Substitutions in a nanobody designed against bS16

Target, the bacterial small ribosomal subunit protein bS16: MMLAIRLMRMGAKKRPSYRIVVKEKLSKRDGACLENLGFYNPTRNPAELRLDGERAQYWLERGAQPTETVRRLIKVNQKTQAHEATDAAAADETITPASA

Starting nanobody, numbered sequentially along its chain: EVQLVESGGGVVQPGGSLRLSCAASGFTFSYYQMYWYRQAAGIERELIASIDFLDFTIYVKSVKGRFTISRDNSENTMYLQMNSLRAEDTGLYYCAKDKSDIPVRTGSSGPIKLYWGQGTLVTVSS

Folding the sequences together gives this model.
């Protein structure tokens, strides 16, 4: 069984959102979704990503093939998780409208 | 340090085209959402387009279909292709980057703080 990690489009035509899923790569139509790893909402400002990194790694180690897009999401998520692990720096930022 | 340098502005006739560039340095360009803003005389800066780390693009209504935002991560450069220019597009165009060093924000966030470039002037006149 050849598995992929890919985006599955959800949401409205003009407001897409995506689930990040593990499923059979070569299934023509009815390939089962083996696991939902999270979501990506590009219509938010800034874009929103939630990705279960441990479950993603589990499937990668078992040969699941991420699409190029998913590979980039995994990298961004890893950077984000590393930053959250150093919590003190993130807690200092004040988010305000416009510069000043 | 983060530096953003816009170029490509100029004077064009209505219906004309320009391509703006934003050269970026001081951060890992490919990880971050980038923005184009513009400012007409007497008006606050307004967001006109954005492109995220997966190249998903958002445009305001007034430019949608006429402007195309893009990026080249190998050159650390963002672009704005402006077609079918109108007098109302006249203004100073800025590229911008979120001051946060977190590539992706979770949940709905309040207003963001931005680094700005110095701007490039676009004048559309007959």

All structures and binding changes described here are computed predictions, not laboratory measurements.

1. How do Y32M, Y35F and I102L affect this binder compared with the starting sequence? Prediction: The design probably underperforms it by a wide margin. In the parent, CDR1's Y32 grazes target K79, its neighbour Y35 hydrogen-bonds to target N45, and CDR3's I102 rests against target H83. The variant cannot be placed reliably. Phenylalanine lacks tyrosine's hydrogen-bonding hydroxyl, a plausible cost, although the other substitutions may contribute. The starting sequence remains the parent.

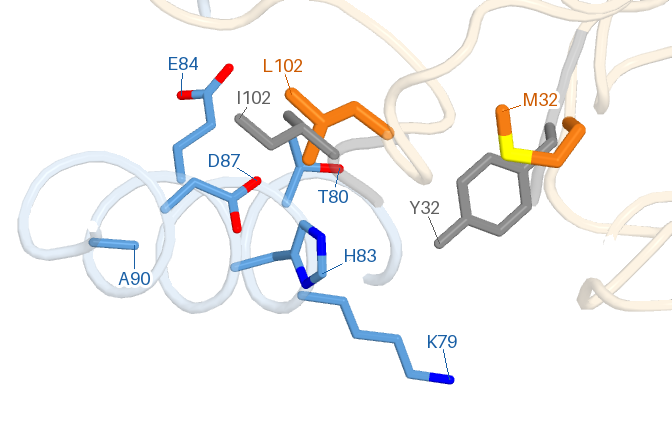
Binder substitutions I102L and Y32M near target K79 and H83, with old side chains gray, new ones orange and target residues blue. In every panel, a dashed line is a polar contact in that particular model; the description keeps to bonds found in a majority of the models.

2. Do Y31R, L54M and G110M do anything to binding? Prediction: Yes, they weaken it greatly. Originally, CDR1's Y31 lies against target K79, CDR2's L54 nestles among target Y40, T69, R72 and L73, and CDR3's G110 has no lasting contact. No dependable complex emerges afterwards. Arginine beside a lysine may cause repulsion, and flexible methionine may fit less snugly than leucine. None is kept.

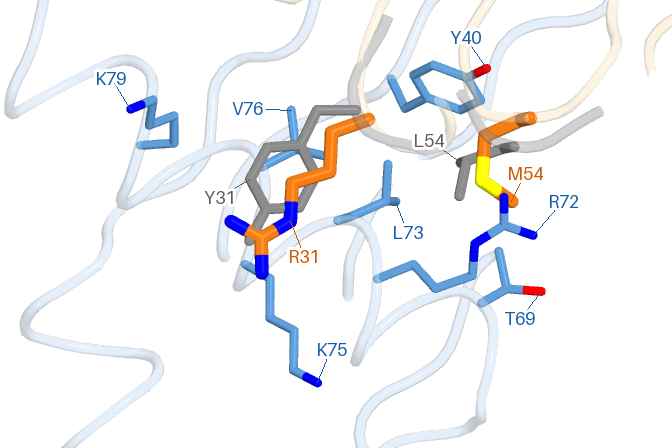
Binder substitutions L54M and Y31R with target Y40, R72, L73 and K79.

3. Is binding preserved in the L54I variant? Prediction: It is preserved and improved. This CDR2 residue keeps target Y40, R72 and L73 but gives up target T69. Meanwhile, binder Y31 reaches target K75, and binder F53 reaches target A47. Isoleucine is similarly hydrophobic but branches closer to the backbone, which may let nearby residues settle more favorably. This design becomes the parent sequence.

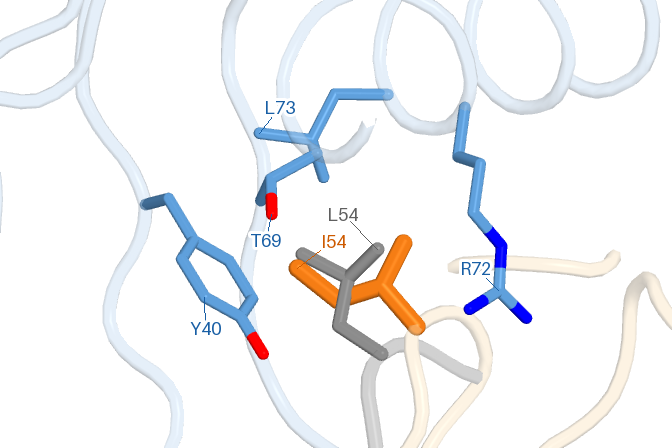
Binder substitution L54I among target Y40, T69, R72 and L73.

4. How do the CDR3 substitutions R105L, S109D and I112L alter recognition of the target? Prediction: Recognition worsens. Binder position 105 touches target P46 before and after, while position 109 has no stable partner in either form. Binder L112 keeps target P46 but loses the contact isoleucine makes with target N45. That loss may matter, but its effect cannot be separated from the other changes. The parent sequence stands.

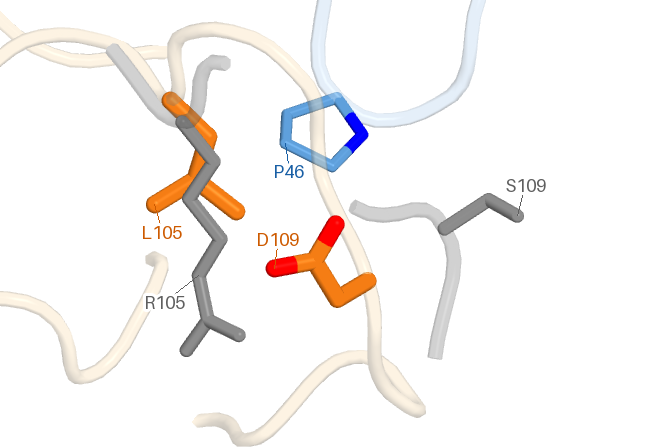
Binder substitutions R105L and S109D, shown with target P46.

5. How does a design with D52Y, I54Y and F56W compare with the parent sequence? Prediction: It probably performs far worse. In the parent's CDR2, D52 hydrogen-bonds to target Y40, I54 sits against target Y40, R72 and L73, and F56 covers target P16 and P42. Each replacement is a larger aromatic residue, and the variant finds no convincing placement, perhaps because the loop is overcrowded. The substitutions are dropped.

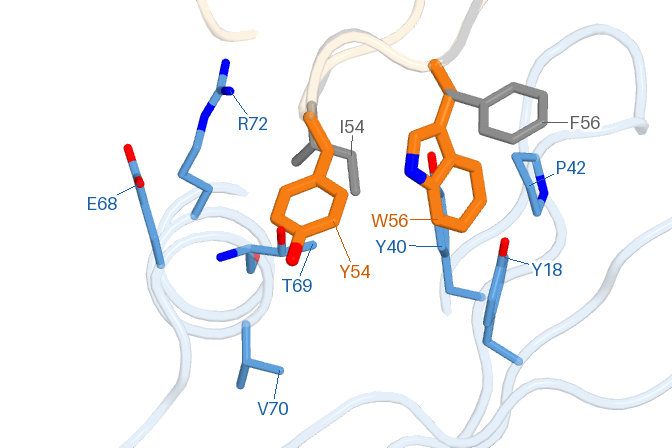
Binder substitutions F56W and I54Y, overlaid on the parent's pose near target Y40, P42 and R72.

6. Do D55N, F56D and D101E change binding at all? Prediction: Yes, they weaken it severely. The parent's CDR2 pairs D55 with target R72 in a salt bridge and lays F56 over target P16 and P42, while CDR3's D101 contacts target H83. The variant's arrangement is uncertain. Neutral asparagine cannot form a salt bridge, and aspartate is a poor match for nonpolar proline rings, so both are reasonable suspects. Nothing carries forward.

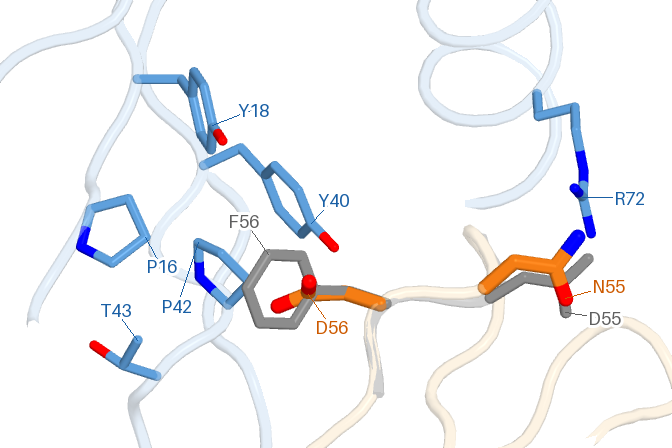
Binder substitutions F56D and D55N, overlaid on the parent's pose beside target P16, P42 and R72.

7. Is binding preserved with S109D alone? Prediction: Yes, it is essentially unchanged. Neither serine nor aspartate at this CDR3 position contacts the target consistently, which may explain why the added charge matters little. This suggests that the decline in design 4 involves R105L, I112L or the combination of changes. The parent sequence keeps serine.

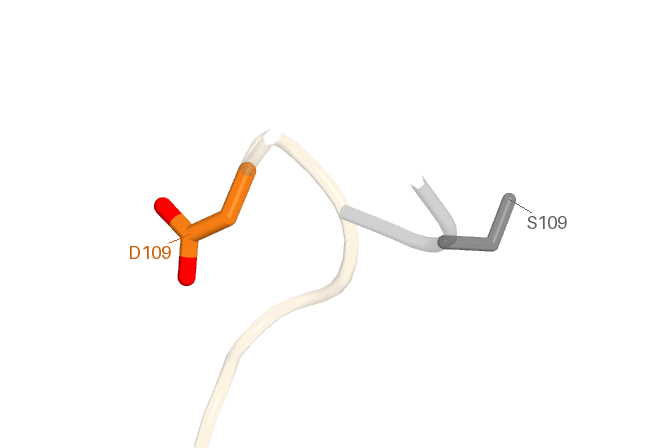
Binder substitution S109D, with the parent laid onto the new pose and no target residue near enough to draw.

8. How do T28W, F53Q and P103S alter recognition? Prediction: It worsens sharply. In the parent, CDR1's T28 only brushes target K79, but CDR2's F53 occupies a hydrophobic patch of target Y40, A47, L49, L73 and V76. CDR3's P103 meets target K79, T80 and H83. No trustworthy arrangement is found for the variant. Polar glutamine probably suits that patch poorly, and losing proline may loosen CDR3. The design is set aside.

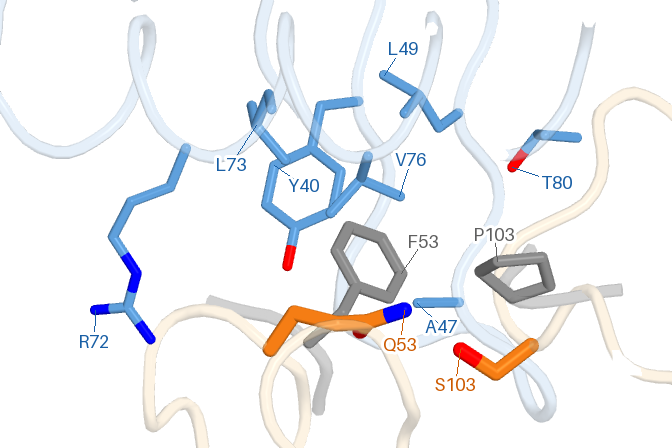
Binder substitutions F53Q and P103S with target Y40, L49, L73, V76 and T80.

9. How do I54E, I102K and V104M affect the binder relative to its parent? Prediction: The design probably falls far behind. Beforehand, CDR2's I54 contacts target Y40, R72 and L73. In CDR3, I102 skims the target helix around H83, and V104 leans on target L49. The new contacts cannot be assigned with confidence. Despite the nearby arginine, glutamate may be costly in a partly hydrophobic site, and methionine may be too long to replace valine. The parent sequence is retained.

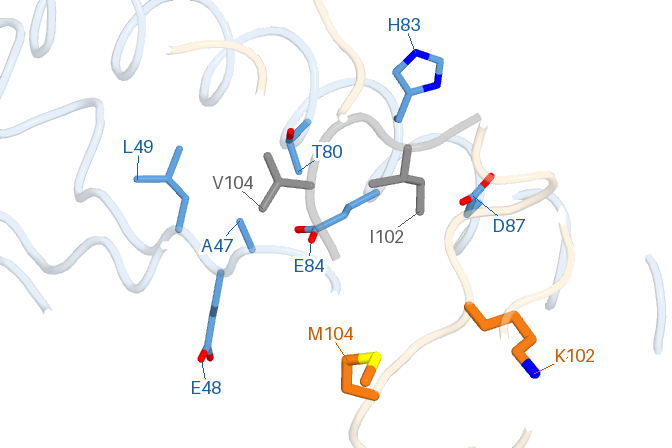
Binder substitutions V104M and I102K, overlaid on the parent's pose near target L49, T80, H83 and E84.

10. Do T28D, I58Q and S109D do anything to binding? Prediction: Yes, they strengthen it. In CDR1, D28 turns a glancing contact with target K79 into packing and a salt bridge. In CDR2, Q58 keeps isoleucine's contact with target T43 and adds a hydrogen bond to the backbone of target P42. CDR3's D109 still lacks a regular partner. Elsewhere, binder Y31 gains target V76, while binder D101 and R105 lose packing against target H83 and P46, respectively. Since S109D alone appears neutral, the new polar interactions are the likelier explanation, though neither is tested separately. All three substitutions enter the parent sequence.

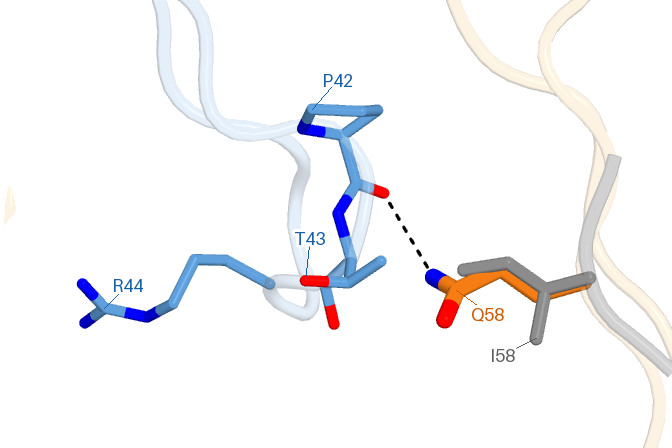
Binder substitution I58Q beside target P42, T43 and R44.

11. Is binding preserved with Y31L, I54Y and T106V? Prediction: No, it is greatly reduced. The parent's Y31, in CDR1, lies along target K75, V76 and K79. CDR2's I54 fits against target Y40, R72 and L73, and CDR3's T106 makes no persistent contact. The variant has no clear binding mode. I54Y also appears in design 5, hinting that tyrosine is too bulky here, but both designs carry other changes. These substitutions are discarded.

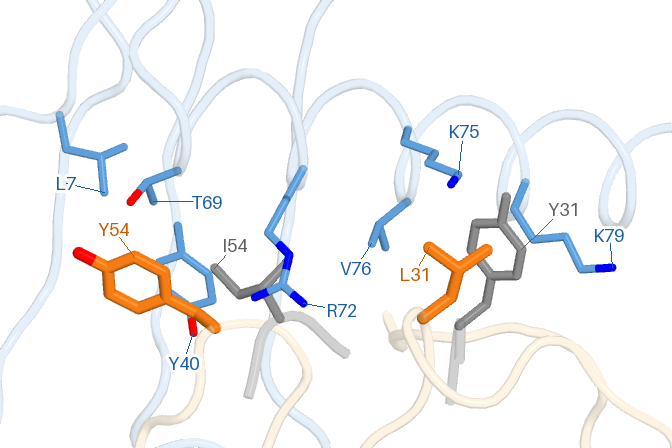
Binder substitutions I54Y and Y31L with target Y40, R72, K75, V76 and K79.

12. How do Y35T, D52L and I102N change the way the binder recognises the target? Prediction: Recognition becomes much worse. In the parent, CDR1's Y35 and CDR2's D52 hydrogen-bond to target N45 and Y40, respectively, and CDR3's I102 touches target E84. The new complex is too uncertain to interpret. Threonine is probably too short to reach tyrosine's partner, and leucine's side chain cannot hydrogen-bond, so lost polar anchoring is a plausible cause. The parent is unchanged.

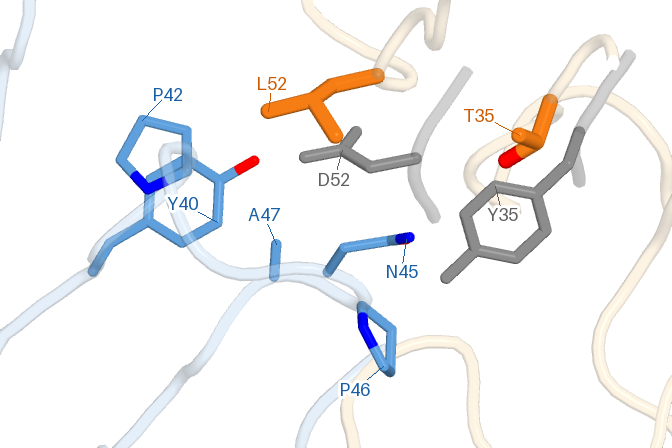
Binder substitutions D52L and Y35T near target Y40, N45 and A47.

13. How does the reversal I54L compare with the parent sequence? Prediction: It probably underperforms. Leucine in CDR2 regains target T69, and the backbone hydrogen bond to target R72 shifts from binder position 54 to F53. Binder F53 also loses target A47 and L49, although binder Q33 gains a hydrogen bond to target N45 and binder V104 gains target V76. Together with design 3, this suggests that isoleucine helps by seating the neighbouring phenylalanine. Isoleucine stays.

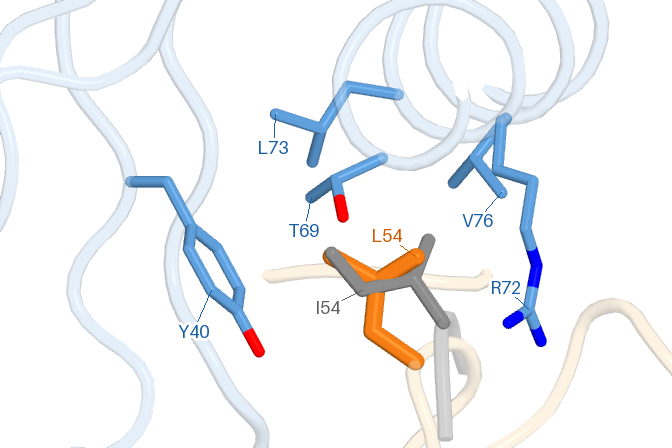
Binder substitution I54L among target Y40, T69, R72, L73 and V76.

14. Do Y31Q, D52V and D101H have any effect on binding? Prediction: Yes, they weaken it drastically. In the parent, CDR1's Y31 covers target K75, V76 and K79, and CDR2's D52 hydrogen-bonds to target Y40. CDR3's D101 has a backbone hydrogen bond with target H83 but sits near the similarly charged target D87. The variant cannot be positioned with confidence. Any relief of that repulsion may be outweighed by losing the tyrosine ring and the polar group at position 52. None is adopted.

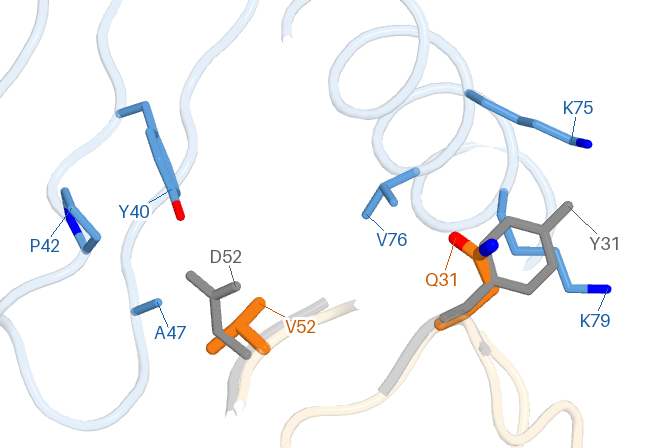
Binder substitutions Y31Q and D52V, overlaid on the parent's pose near target Y40, A47, V76 and K79.

15. Is binding preserved in the I102T variant? Prediction: Yes, it stays about the same. This CDR3 residue trades target E84 for target T80 and H83. Binder T106 picks up target E84 and binder R105 regains target P46, while binder P103 loses target H83. The loop seems to redistribute its contacts around the smaller, more polar residue without net benefit. The parent sequence keeps isoleucine.

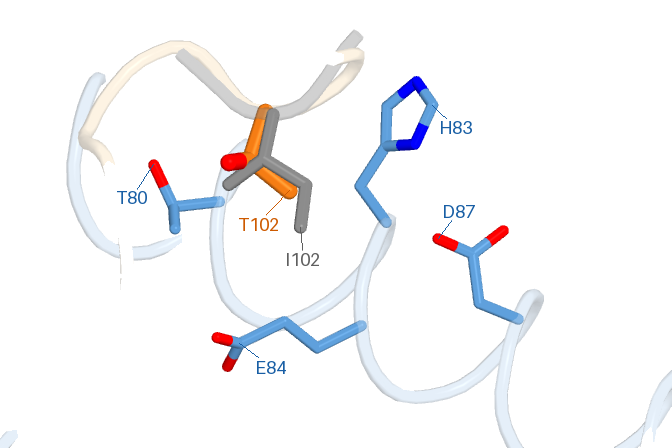
Binder substitution I102T beside target T80, H83, E84 and D87.

16. How do R105L, S108P and G110R in CDR3 alter recognition? Prediction: Recognition improves. Where binder R105 only grazes target P46, L105 lies against target R44, P46 and E48 and forms backbone-to-backbone hydrogen bonds with target A47 and L49. Binder positions 108 and 110 previously lack stable contacts, but P108 now brushes target R44 and R110 rests on target P46. Contacts also shift elsewhere, with binder F53 losing target L49 and binder D101 regaining packing on target H83. R105L makes no such backbone bonds in design 4, so its role probably depends on context, perhaps a loop shaped by adding proline and removing glycine. All three substitutions are kept.

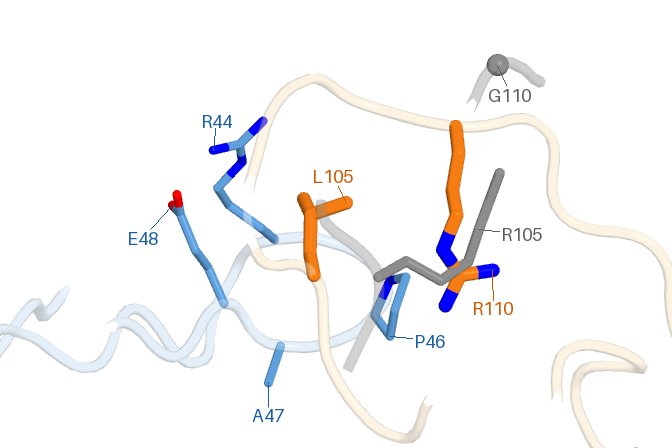
Binder substitutions R105L and G110R with target R44, P46, A47 and E48.

Design 16 is the best overall, carrying T28D, L54I, I58Q, R105L, S108P, S109D and G110R, and is predicted to bind far better than the starting nanobody.

Its sequence: EVQLVESGGGVVQPGGSLRLSCAASGFDFSYYQMYWYRQAAGIERELIASIDFIDFTQYVKSVKGRFTISRDNSENTMYLQMNSLRAEDTGLYYCAKDKSDIPVLTGPDRPIKLYWGQGTLVTVSS

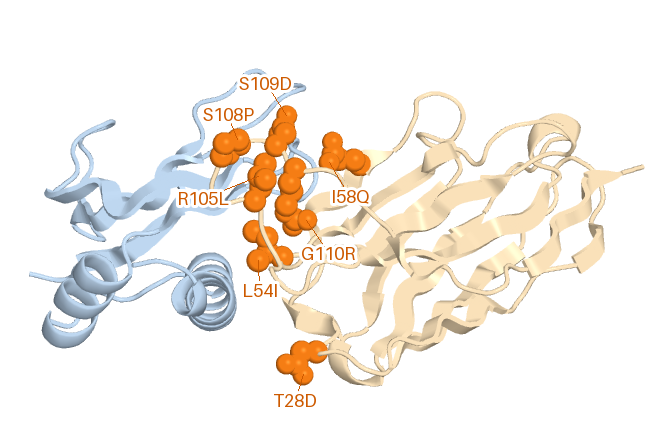
The whole final complex, with the target pale blue, the binder pale orange and side chains that differ from the start as orange spheres.

Against this target, the predictions favor a hydrophobic CDR2 centre: binder F53 and I54 against target Y40 and L73, and binder F56 over target P16 and P42. Isoleucine over leucine at position 54 is the clearest preference, since it is isolated in both directions. Binder Y31 and P103 add ring-shaped side chains along the target helix at V76 and K79.

Around that centre, the predictions favor matched polar groups. Binder aspartates 28 and 55 pair with target K79 and R72, while binder Y35, D52 and Q58 hydrogen-bond to target N45, Y40 and the P42 backbone. The favored CDR3 sets hydrophobic V104 and L105 beside the target stretch from P46 to L49, with backbone pairing through L105. In that setting, binder D109 also forms a salt bridge with target R44. Binder position 102 tolerates threonine.

The predictions disfavor designs that crowd CDR2 with larger aromatics, make its hydrophobic residues polar or charged, replace binder Y31, or remove the hydrogen-bonding groups of binder Y35 and D52. These warnings come from combined substitutions, so the cost of each alone remains uncertain.